# Mutating a minibinder against a DUF3887 protein

A tryptophan on one of the target's strands is the landmark of this site, a broad indole ring that offers both a surface to pack against and a hydrogen-bond donor. The target is a DUF3887 domain-containing protein from Flavobacteriales, and the starting design was a helical minibinder of 70 residues.

Target sequence: MKYLALILFIFFGLGTQAQEIDTKAIDFVNKFYTAVVNHQEKKVIKCMDKGYRKEQIAFLDGNKDQFVNELFGGSDISTGKWVNLKLDEIDNIEIQDVFERGENEWEYIFHVKSGETVIEVPLTLRKSGKKFGFVGAVG

Starting binder: SIPDEMRDALDELADLIDEFAAGAEDPEEVKEATEKKLFEIKRLFNRHPELQPYVPRYLALRAAFRQALD

Co-folded model of the target and the binder:
């Protein structure tokens, strides 16, 4: 489980332009990868946009476990069925695609893996000033 | 009922995507509303396993929204 920092080498279609993109975004996504594959709930929460996570956790009456476990719901790429993977069930995540969705927003299409199950989970990376954070609801 | 809630949410999502694709006067407001609706529906799927028959429509609408964003 030590395929570390290879998100840098799995830039789907970004090519040479990826080297001119903010290296802090790359570092942040690698931090997210590490937090997820090591099942570090507190660190996963800290990778979510601050406003987003505060609002969603409050909506869930402070239930941080539920917040994290509901982040990883998506359609199974083989069956089309909706699956919600809990953090402790996730074996790996991989970037399938990245789309620019506005100024300082990028939609990451993750493949989230648990055994033979692979689900598509879109998360949007948002930059506010110098800080990055994912929002889980952009589609 | 939960199936009624899902059908209503999907109908509202479809209307928002149509408005966004047609060139809404305030496209950022409609985009944000659409994103919120996508999240509400995702939450319903996470909590209610019986809603599987609605997944294909959700995915088709999400794809339509992604095309409208391009």
């Amino acid at each position: 489980m030590k395929y570390l920092a290879l998100i840098l080498f799995i830039f789907f279609g970004l090519g040479t332009q990826a080297q001119e993109i903010d290296t802090k975004a790359i570092d942040f996504v690698n931090k997210f990868y590490t937090a997820v594959v090591n099942h570090q709930e507190k660190k996963v929460i800290k990778c979510m946009d601050k406003g987003y996570r505060k609002e969603q956790i409050a909506f869930l009456d402070g239930n941080k476990d539920q917040f994290v476990n509901e982040l990883f719901g998506g359609s199974d790429i083989s069956t089309g069925k909706w699956v919600n993977l809990k953090l402790d069930e996730i074996d790996n995540i991989e970037i399938q695609d990245v789309f620019e969705r506005g100024e300082n927003e990028w939609e990451y299409i993750f493949h989230v893996k648990s055994g033979e199950t692979v689900i598509e989970v879109p998360l949007t990376l948002r930059k506010s000033g110098k800080k990055f954070g994912f929002v889980g609801a952009v589609g | 009922s939960i199936p009624d809630e899902m059908r209503d949410a999907l109908d509202e999502l479809a209307d928002l995507i149509d408005e966004f694709a047609a060139g809404a006067e305030d496209p950022e407001e409609v985009k944000e509303a659409t994103e919120k609706k996508l999240f509400e529906i995702k939450r319903l799927f996470n909590r209610h396993p019986e809603l599987q028959p609605y997944v294909p429509r959700y995915l088709a609408l999400r794809a339509a929204f992604r095309q409208a964003l391009d």

The binder's second and third helices met around that tryptophan, the target's Trp82. Helix 2 also reached the target's Glu70 and its C-terminal loop, Ala137 to Gly139, while helix 3 presented arginines to the target's Glu107 and Glu120.

All structures and effects described here were computed, with each predicted complex judged at its interface, and none was measured. Every round mutated the binder and compared it with the baseline, the best design up to that point.

## Round 1: Arg43Tyr, Phe45Trp

Arg43Tyr and Phe45Trp left the binder much weaker in prediction. Arg43 had hydrogen-bonded to the target's Gln56, and Phe45 had rested on the target's Trp82. The larger ring at 45 may have crowded that tryptophan, but no reliable complex emerged to test the idea.

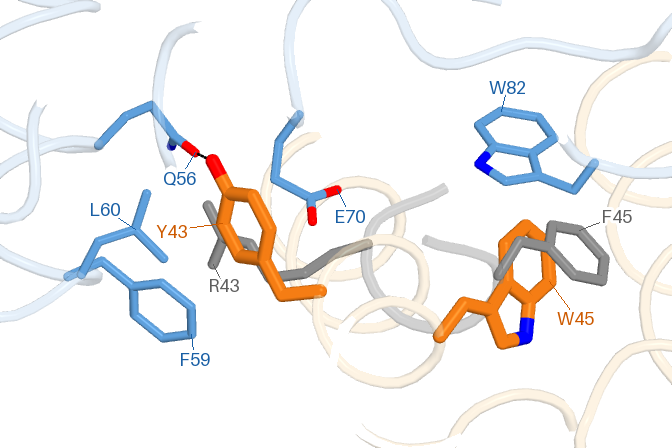
Arg43Tyr and Phe45Trp near the target's Gln56, Glu70 and Trp82, with old side chains gray, new ones orange and target residues blue. Throughout, dashed lines are the polar contacts of just the one model drawn; the text follows the consensus of the predictions, so the two can differ.

## Round 2: Leu38Thr, Asn46Arg, Asp70Tyr

Following Leu38Thr, Asn46Arg and Asp70Tyr, the binder was predicted to bind less tightly. Asn46 had hydrogen-bonded to the target's Trp82 and Glu70 backbone; the longer arginine bonded to the target's Asn69 backbone instead. Tyr70 gave up a salt bridge with the target's Arg101 to lie against its Phe99. Thr38 found a hydrogen bond to the target's Ala137 backbone, apparently too little to compensate.

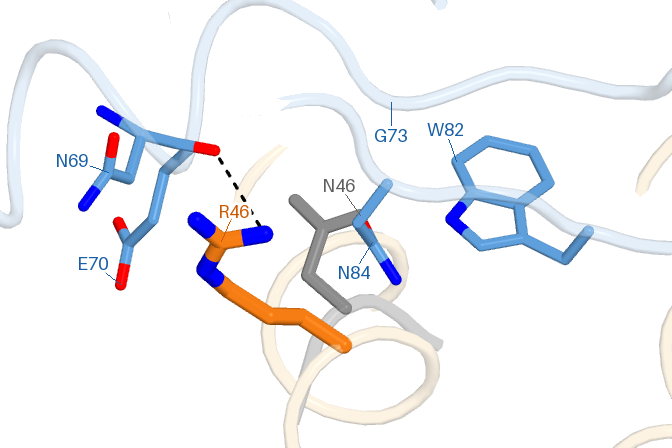
Asn46Arg with the target's Asn69, Glu70, Trp82 and Asn84.

## Round 3: Lys31Asn, Arg47Phe, Leu59Val

With Lys31Asn, Arg47Phe and Leu59Val, the binder was expected to bind far less tightly. Asn31 lost the lysine's links to the target's Glu105 and Arg101 backbone. Phe47 leaned on the target's Gln66 in place of a salt bridge to its Glu70, and the shorter Val59 scarcely reached the target's Ser75. Removing positive charges from acidic partners was a plausible cost.

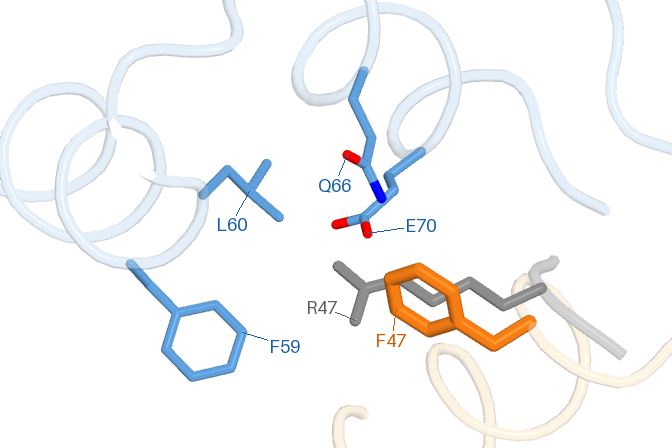
Arg47Phe with the target's Phe59, Leu60, Gln66 and Glu70.

## Round 4: Phe45Ile, Val55Tyr, Tyr58Gln

In terms of predicted binding, the combination of Phe45Ile, Val55Tyr and Tyr58Gln was a large step backward. All the original side chains had lain against the target's Trp82. The variant could not be placed with confidence, perhaps because adding bulk at 55 while removing rings at 45 and 58 reshaped the tryptophan's cradle.

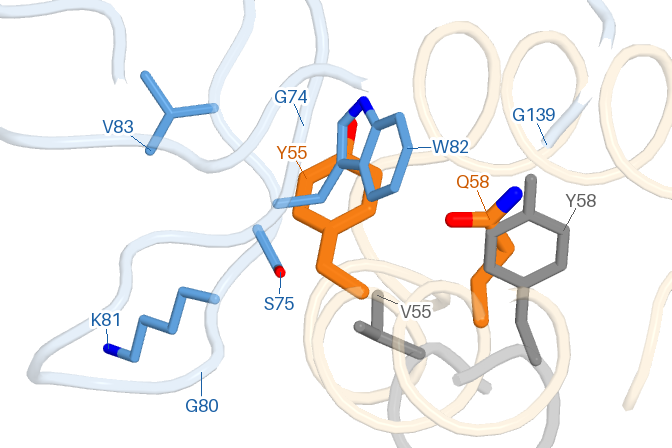
Val55Tyr and Tyr58Gln laid onto the baseline pose, near the target's Ser75, Lys81 and Trp82.

## Round 5: Arg47His, Gln52Phe, Arg62Tyr

Computed affinity after Arg47His, Gln52Phe and Arg62Tyr fell sharply. The arginines had formed salt bridges with the target's Glu70 and Glu120, and Gln52 had hydrogen-bonded to the backbone of its Trp82. These rings are poor substitutes for such long polar side chains, although the pose was too uncertain to show which loss mattered.

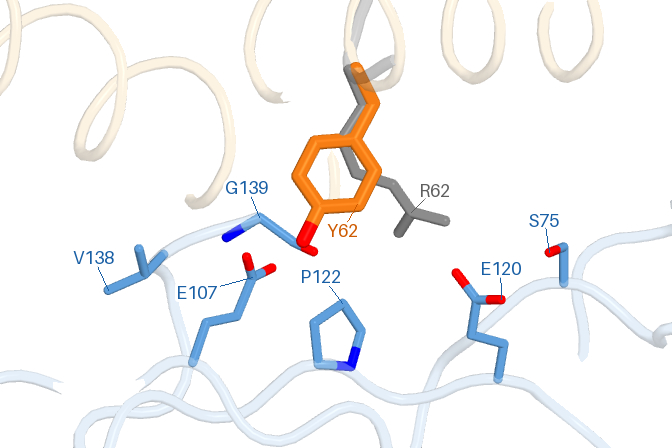
Arg62Tyr laid onto the baseline pose, near the target's Glu120, Pro122 and Gly139.

## Round 6: Arg47Leu, Gln52Leu, Val55Gly

In the presence of Arg47Leu, Gln52Leu and Val55Gly, modelled binding appeared greatly diminished, with no dependable pose. Leucine side chains can supply neither the salt bridge to the target's Glu70 nor the hydrogen bond to its Trp82 backbone. Glycine at 55 also removed a side chain from against the indole and may have loosened helix 3.

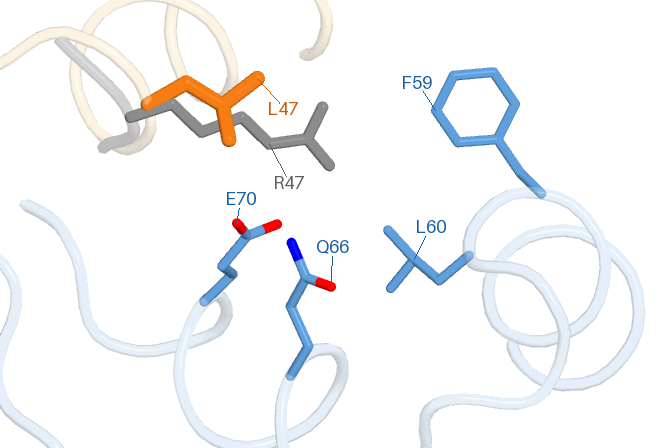
Arg47Leu laid onto the baseline pose, near the target's Leu60, Gln66 and Glu70.

## Round 7: Leu38Met, Arg43Met, Arg66His

Leu38Met, Arg43Met and Arg66His left the binder about equally good in prediction, and the baseline was kept. Met38 only grazed the target's C-terminal loop, and Met43 lay against the target's Glu70 instead of bonding to its Gln56. His66 replaced salt bridges to the target's Glu107 and Glu120 with a hydrogen bond to Glu107. It also removed a positive charge from beside the target's Arg101, which may have balanced the losses.

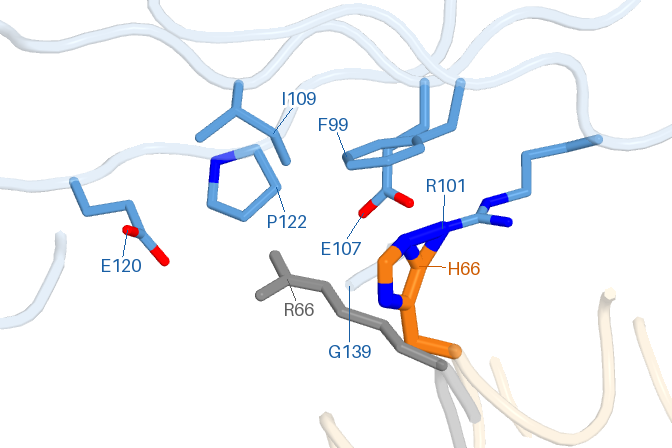
Arg66His with the target's Arg101, Glu107 and Glu120.

## Round 8: Arg43Glu, Leu59Pro

Following Arg43Glu and Leu59Pro, the binder was predicted to bind far less tightly, and its placement became unreliable. Glu43 would bring a negative charge near the target's Glu70. Proline, replacing a leucine that had touched the target's Ser75, lacks the backbone NH a helix needs and could have distorted helix 3.

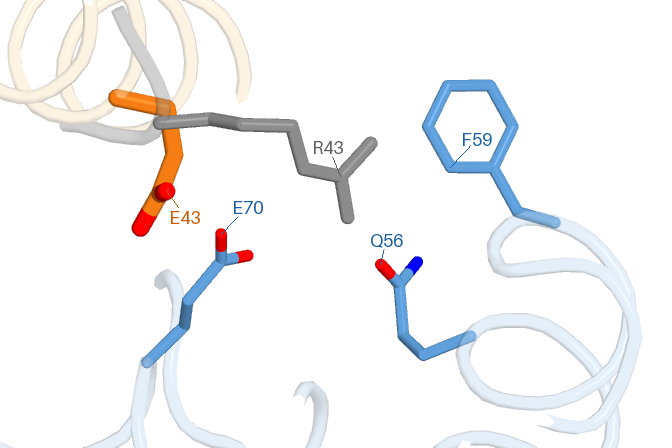
Arg43Glu laid onto the baseline pose, near the target's Gln56, Phe59 and Glu70.

## Round 9: Lys42Leu, Asn46Arg, Leu69Ile

With Lys42Leu, Asn46Arg and Leu69Ile, the binder was expected to bind much more weakly. Leu69 had rested on the target's Arg101, while Lys42 and Asn46 had touched the target's Trp82 and bonded to its backbone at Leu71 and Glu70, respectively. Disturbing these neighboring polar anchors together was a likely cause, but no trustworthy pose was available to confirm it.

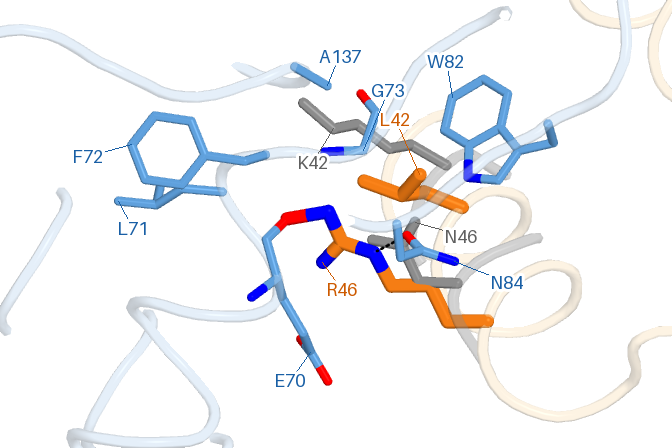
Asn46Arg and Lys42Leu with the target's Glu70, Leu71, Trp82 and Asn84.

## Round 10: Arg43Gln, Arg47Phe

In terms of predicted binding, pairing Arg43Gln with Arg47Phe was a step backward. Gln43 hydrogen-bonded to the target's Glu70, and Phe47 lay over the target's Gln66 and Glu70. The glutamate thus kept its neighbors but lost its salt bridge, suggesting that neutral contacts were an incomplete replacement for charge.

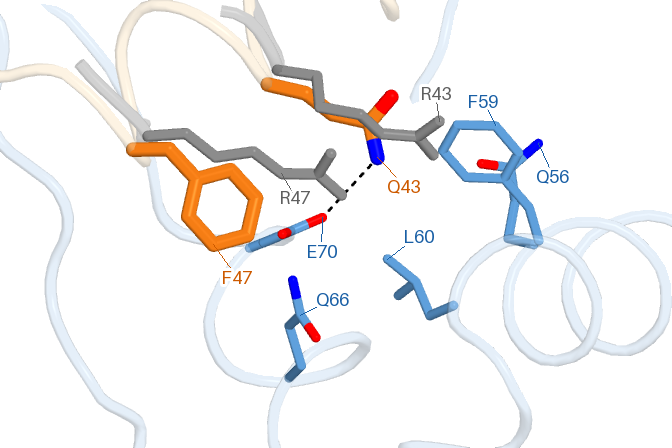
Arg47Phe and Arg43Gln with the target's Gln56, Gln66 and Glu70.

## Round 11: Glu35Trp, Leu38Gln, Tyr58Ser

Computed affinity after Glu35Trp, Leu38Gln and Tyr58Ser was greatly reduced, and no convincing complex formed. Glu35 had sat near the target's like-charged Glu105, so removing it might have helped. Any benefit could have been swamped by a bulky ring beside the target's Val138, a polar group against its Gly139, or the loss of Tyr58's cover over its Trp82.

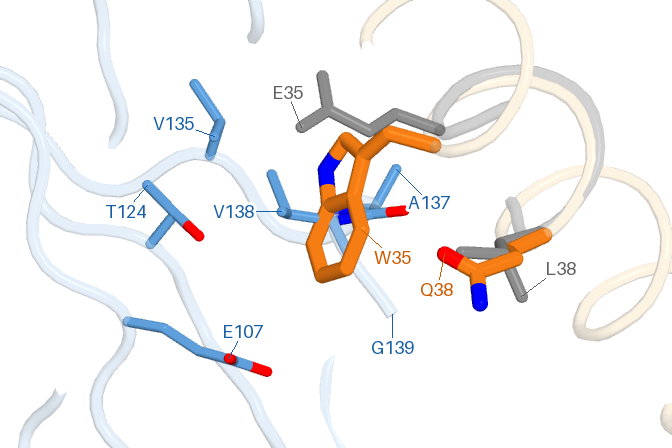
Glu35Trp and Leu38Gln laid onto the baseline pose, near the target's Ala137, Val138 and Gly139.

## Round 12: Phe45Arg, Asn46Ser, Arg62Met

In the presence of Phe45Arg, Asn46Ser and Arg62Met, predicted binding appeared severely diminished. The mutations put a charge where a nonpolar ring had met the target's Trp82, shortened the neighboring hydrogen-bonding side chain, and removed the charge paired with the target's Glu120. With the pose unresolved, any of these could have been responsible.

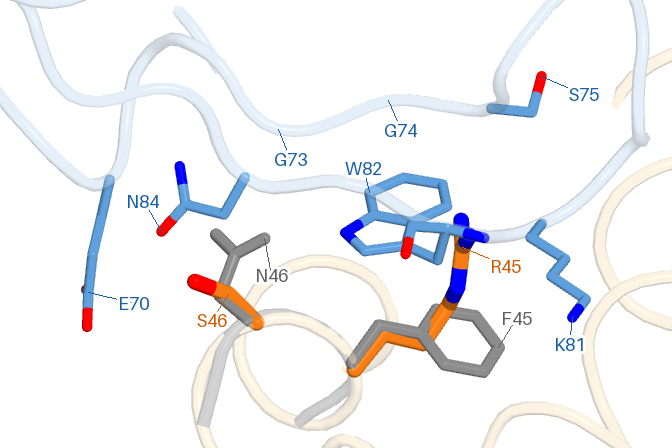
Asn46Ser and Phe45Arg laid onto the baseline pose, near the target's Glu70, Trp82 and Asn84.

## Round 13: Phe39Gly, Glu40Gln, Phe45Leu

Phe39Gly, Glu40Gln and Phe45Leu left the binder stronger in prediction, and this variant became the baseline. Phe39 had pressed against the target's Gln56 and Ala137, whereas Gly39 just brushed its Ala137 and Val138. Gln40 and the binder's Lys36 now touched that valine, lightly in the glutamine's case, and Leu45 preserved the packing on the target's Trp82. Removing the ring at 39 may have let helix 2 settle closer to the target's C-terminal loop, though no mutation was tested alone.

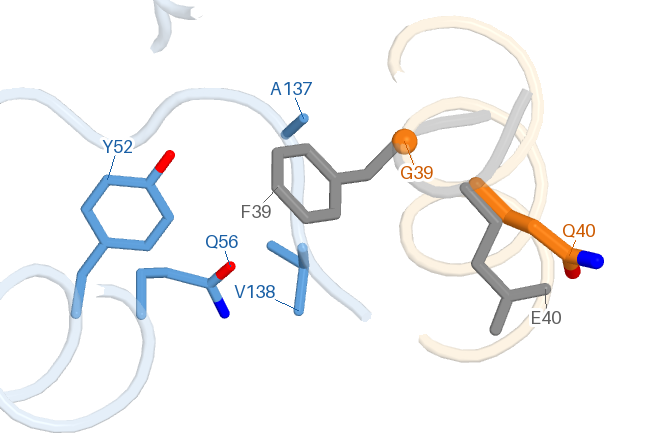
Phe39Gly and Glu40Gln with the target's Tyr52, Gln56, Ala137 and Val138.

## Round 14: Lys36Arg, Leu69Met

Following Lys36Arg and Leu69Met, the binder was predicted to bind more tightly, and both were carried forward. Their own contacts did not explain the gain: Arg36 touched the target's Val138 less than lysine had, and Met69 lay on its Arg101 as leucine had.

The clearer changes were elsewhere. The binder's Gly39 formed a backbone-to-backbone hydrogen bond with the target's Val138, and the binder's Arg43 packed against the target's Ala137 and Val138. In this baseline, Arg43 also paired with the target's Glu70 and bonded to its backbone at Ala137 and Gly139.

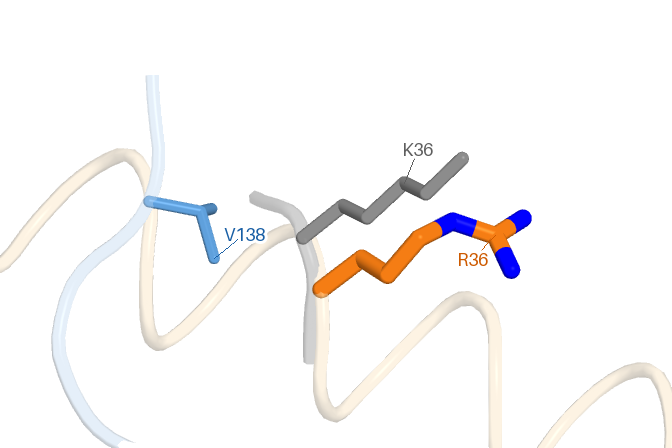
Lys36Arg with the target's Val138.

## Round 15: Arg43Pro, Leu59Gln, Arg66Leu

With Arg43Pro, Leu59Gln and Arg66Leu, the binder was expected to bind far less tightly. Pro43 lost the arginine's network and hardly reached the target's Glu70. The binder shifted, and Gly39's bond to the target's Val138 disappeared. Gln59 gained a hydrogen bond to the target's Ser75, but Leu66 offered only packing where there had been salt bridges. A proline within helix 2 may have compounded these losses.

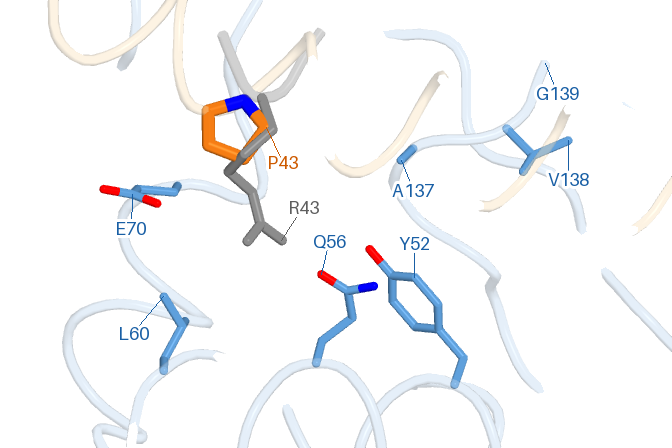
Arg43Pro with the target's Glu70, Ala137, Val138 and Gly139.

## Round 16: Lys42Glu, Leu45Ile, Asn46Arg

In terms of predicted binding, the set of Lys42Glu, Leu45Ile and Asn46Arg was a major setback. All still touched the target's Trp82, but Arg46 lacked asparagine's hydrogen bond to it, and Glu42 lost lysine's bond to the target's Pro122 backbone, which a carboxylate cannot donate. Salt bridges from the binder's Lys31 and Arg43 also vanished. Packing alone was apparently not enough.

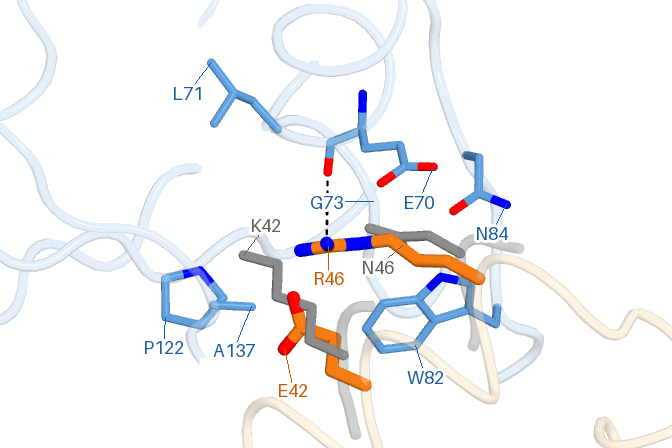
Asn46Arg and Lys42Glu with the target's Glu70, Trp82, Asn84 and Pro122.

## Round 17: Arg43Val, Arg66Gln

Computed affinity after Arg43Val and Arg66Gln dropped steeply. Val43 made no lasting contact, and Gly39's bond to the target's Val138 was lost again. The binder's Gln66 retained only a hydrogen bond to the target's Glu107. Round 7 had tolerated replacing both arginines, with different residues, so Arg43 may have become more important once it engaged the target's C-terminal loop.

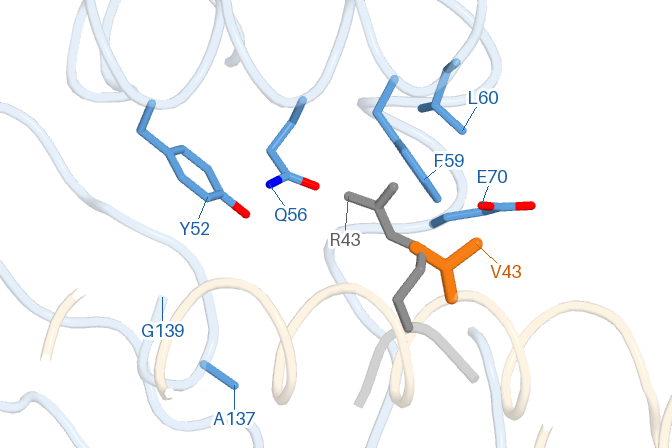
Arg43Val with the target's Gln56, Glu70, Ala137 and Gly139.

## The resulting design

The best design was that of round 14, carrying Lys36Arg, Phe39Gly, Glu40Gln, Phe45Leu and Leu69Met. Its interface was modelled with confidence, and it was predicted to bind far better than the starting design.

Final binder: SIPDEMRDALDELADLIDEFAAGAEDPEEVKEATERKLGQIKRLLNRHPELQPYVPRYLALRAAFRQAMD

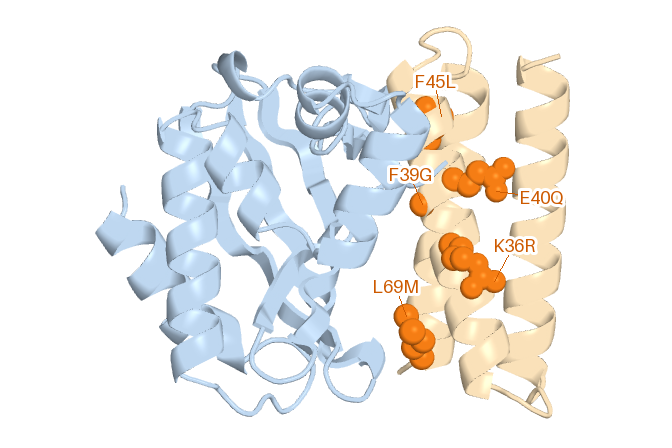
The whole final complex, with the target pale blue, the binder pale orange and side chains that differ from the start as orange spheres.

## What this target wants from a binder

Because mutations always came in groups, each positional preference is an inference. The predictions favored enclosing the target's Trp82 with the binder's Leu45, Val55 and Tyr58, edged by hydrogen-bond donors: Lys42 to the target's Pro122 backbone, Asn46 to its Trp82 and Glu70 backbone, and Gln52 to its Trp82 backbone.

They also favored a close approach to the target's C-terminal loop, with glycine at binder position 39, neutral glutamine at 40, and arginine at 43 linking that loop to the target's Glu70. Long, positive side chains suited the target's glutamates, with the binder's Lys31 facing Glu105, Arg47 facing Glu70, and Arg62 and Arg66 facing Glu120 and Glu107. The target's Arg101 was met by the binder's Met69 and Asp70.

The predictions disfavored variants with proline inside either contact helix, acidic residues at binder positions 42 or 43, arginine at 46, a neutral residue at 47, or a small or flexible polar replacement for Tyr58. Above all, they argued against giving up well-placed salt bridges and hydrogen bonds for packing alone.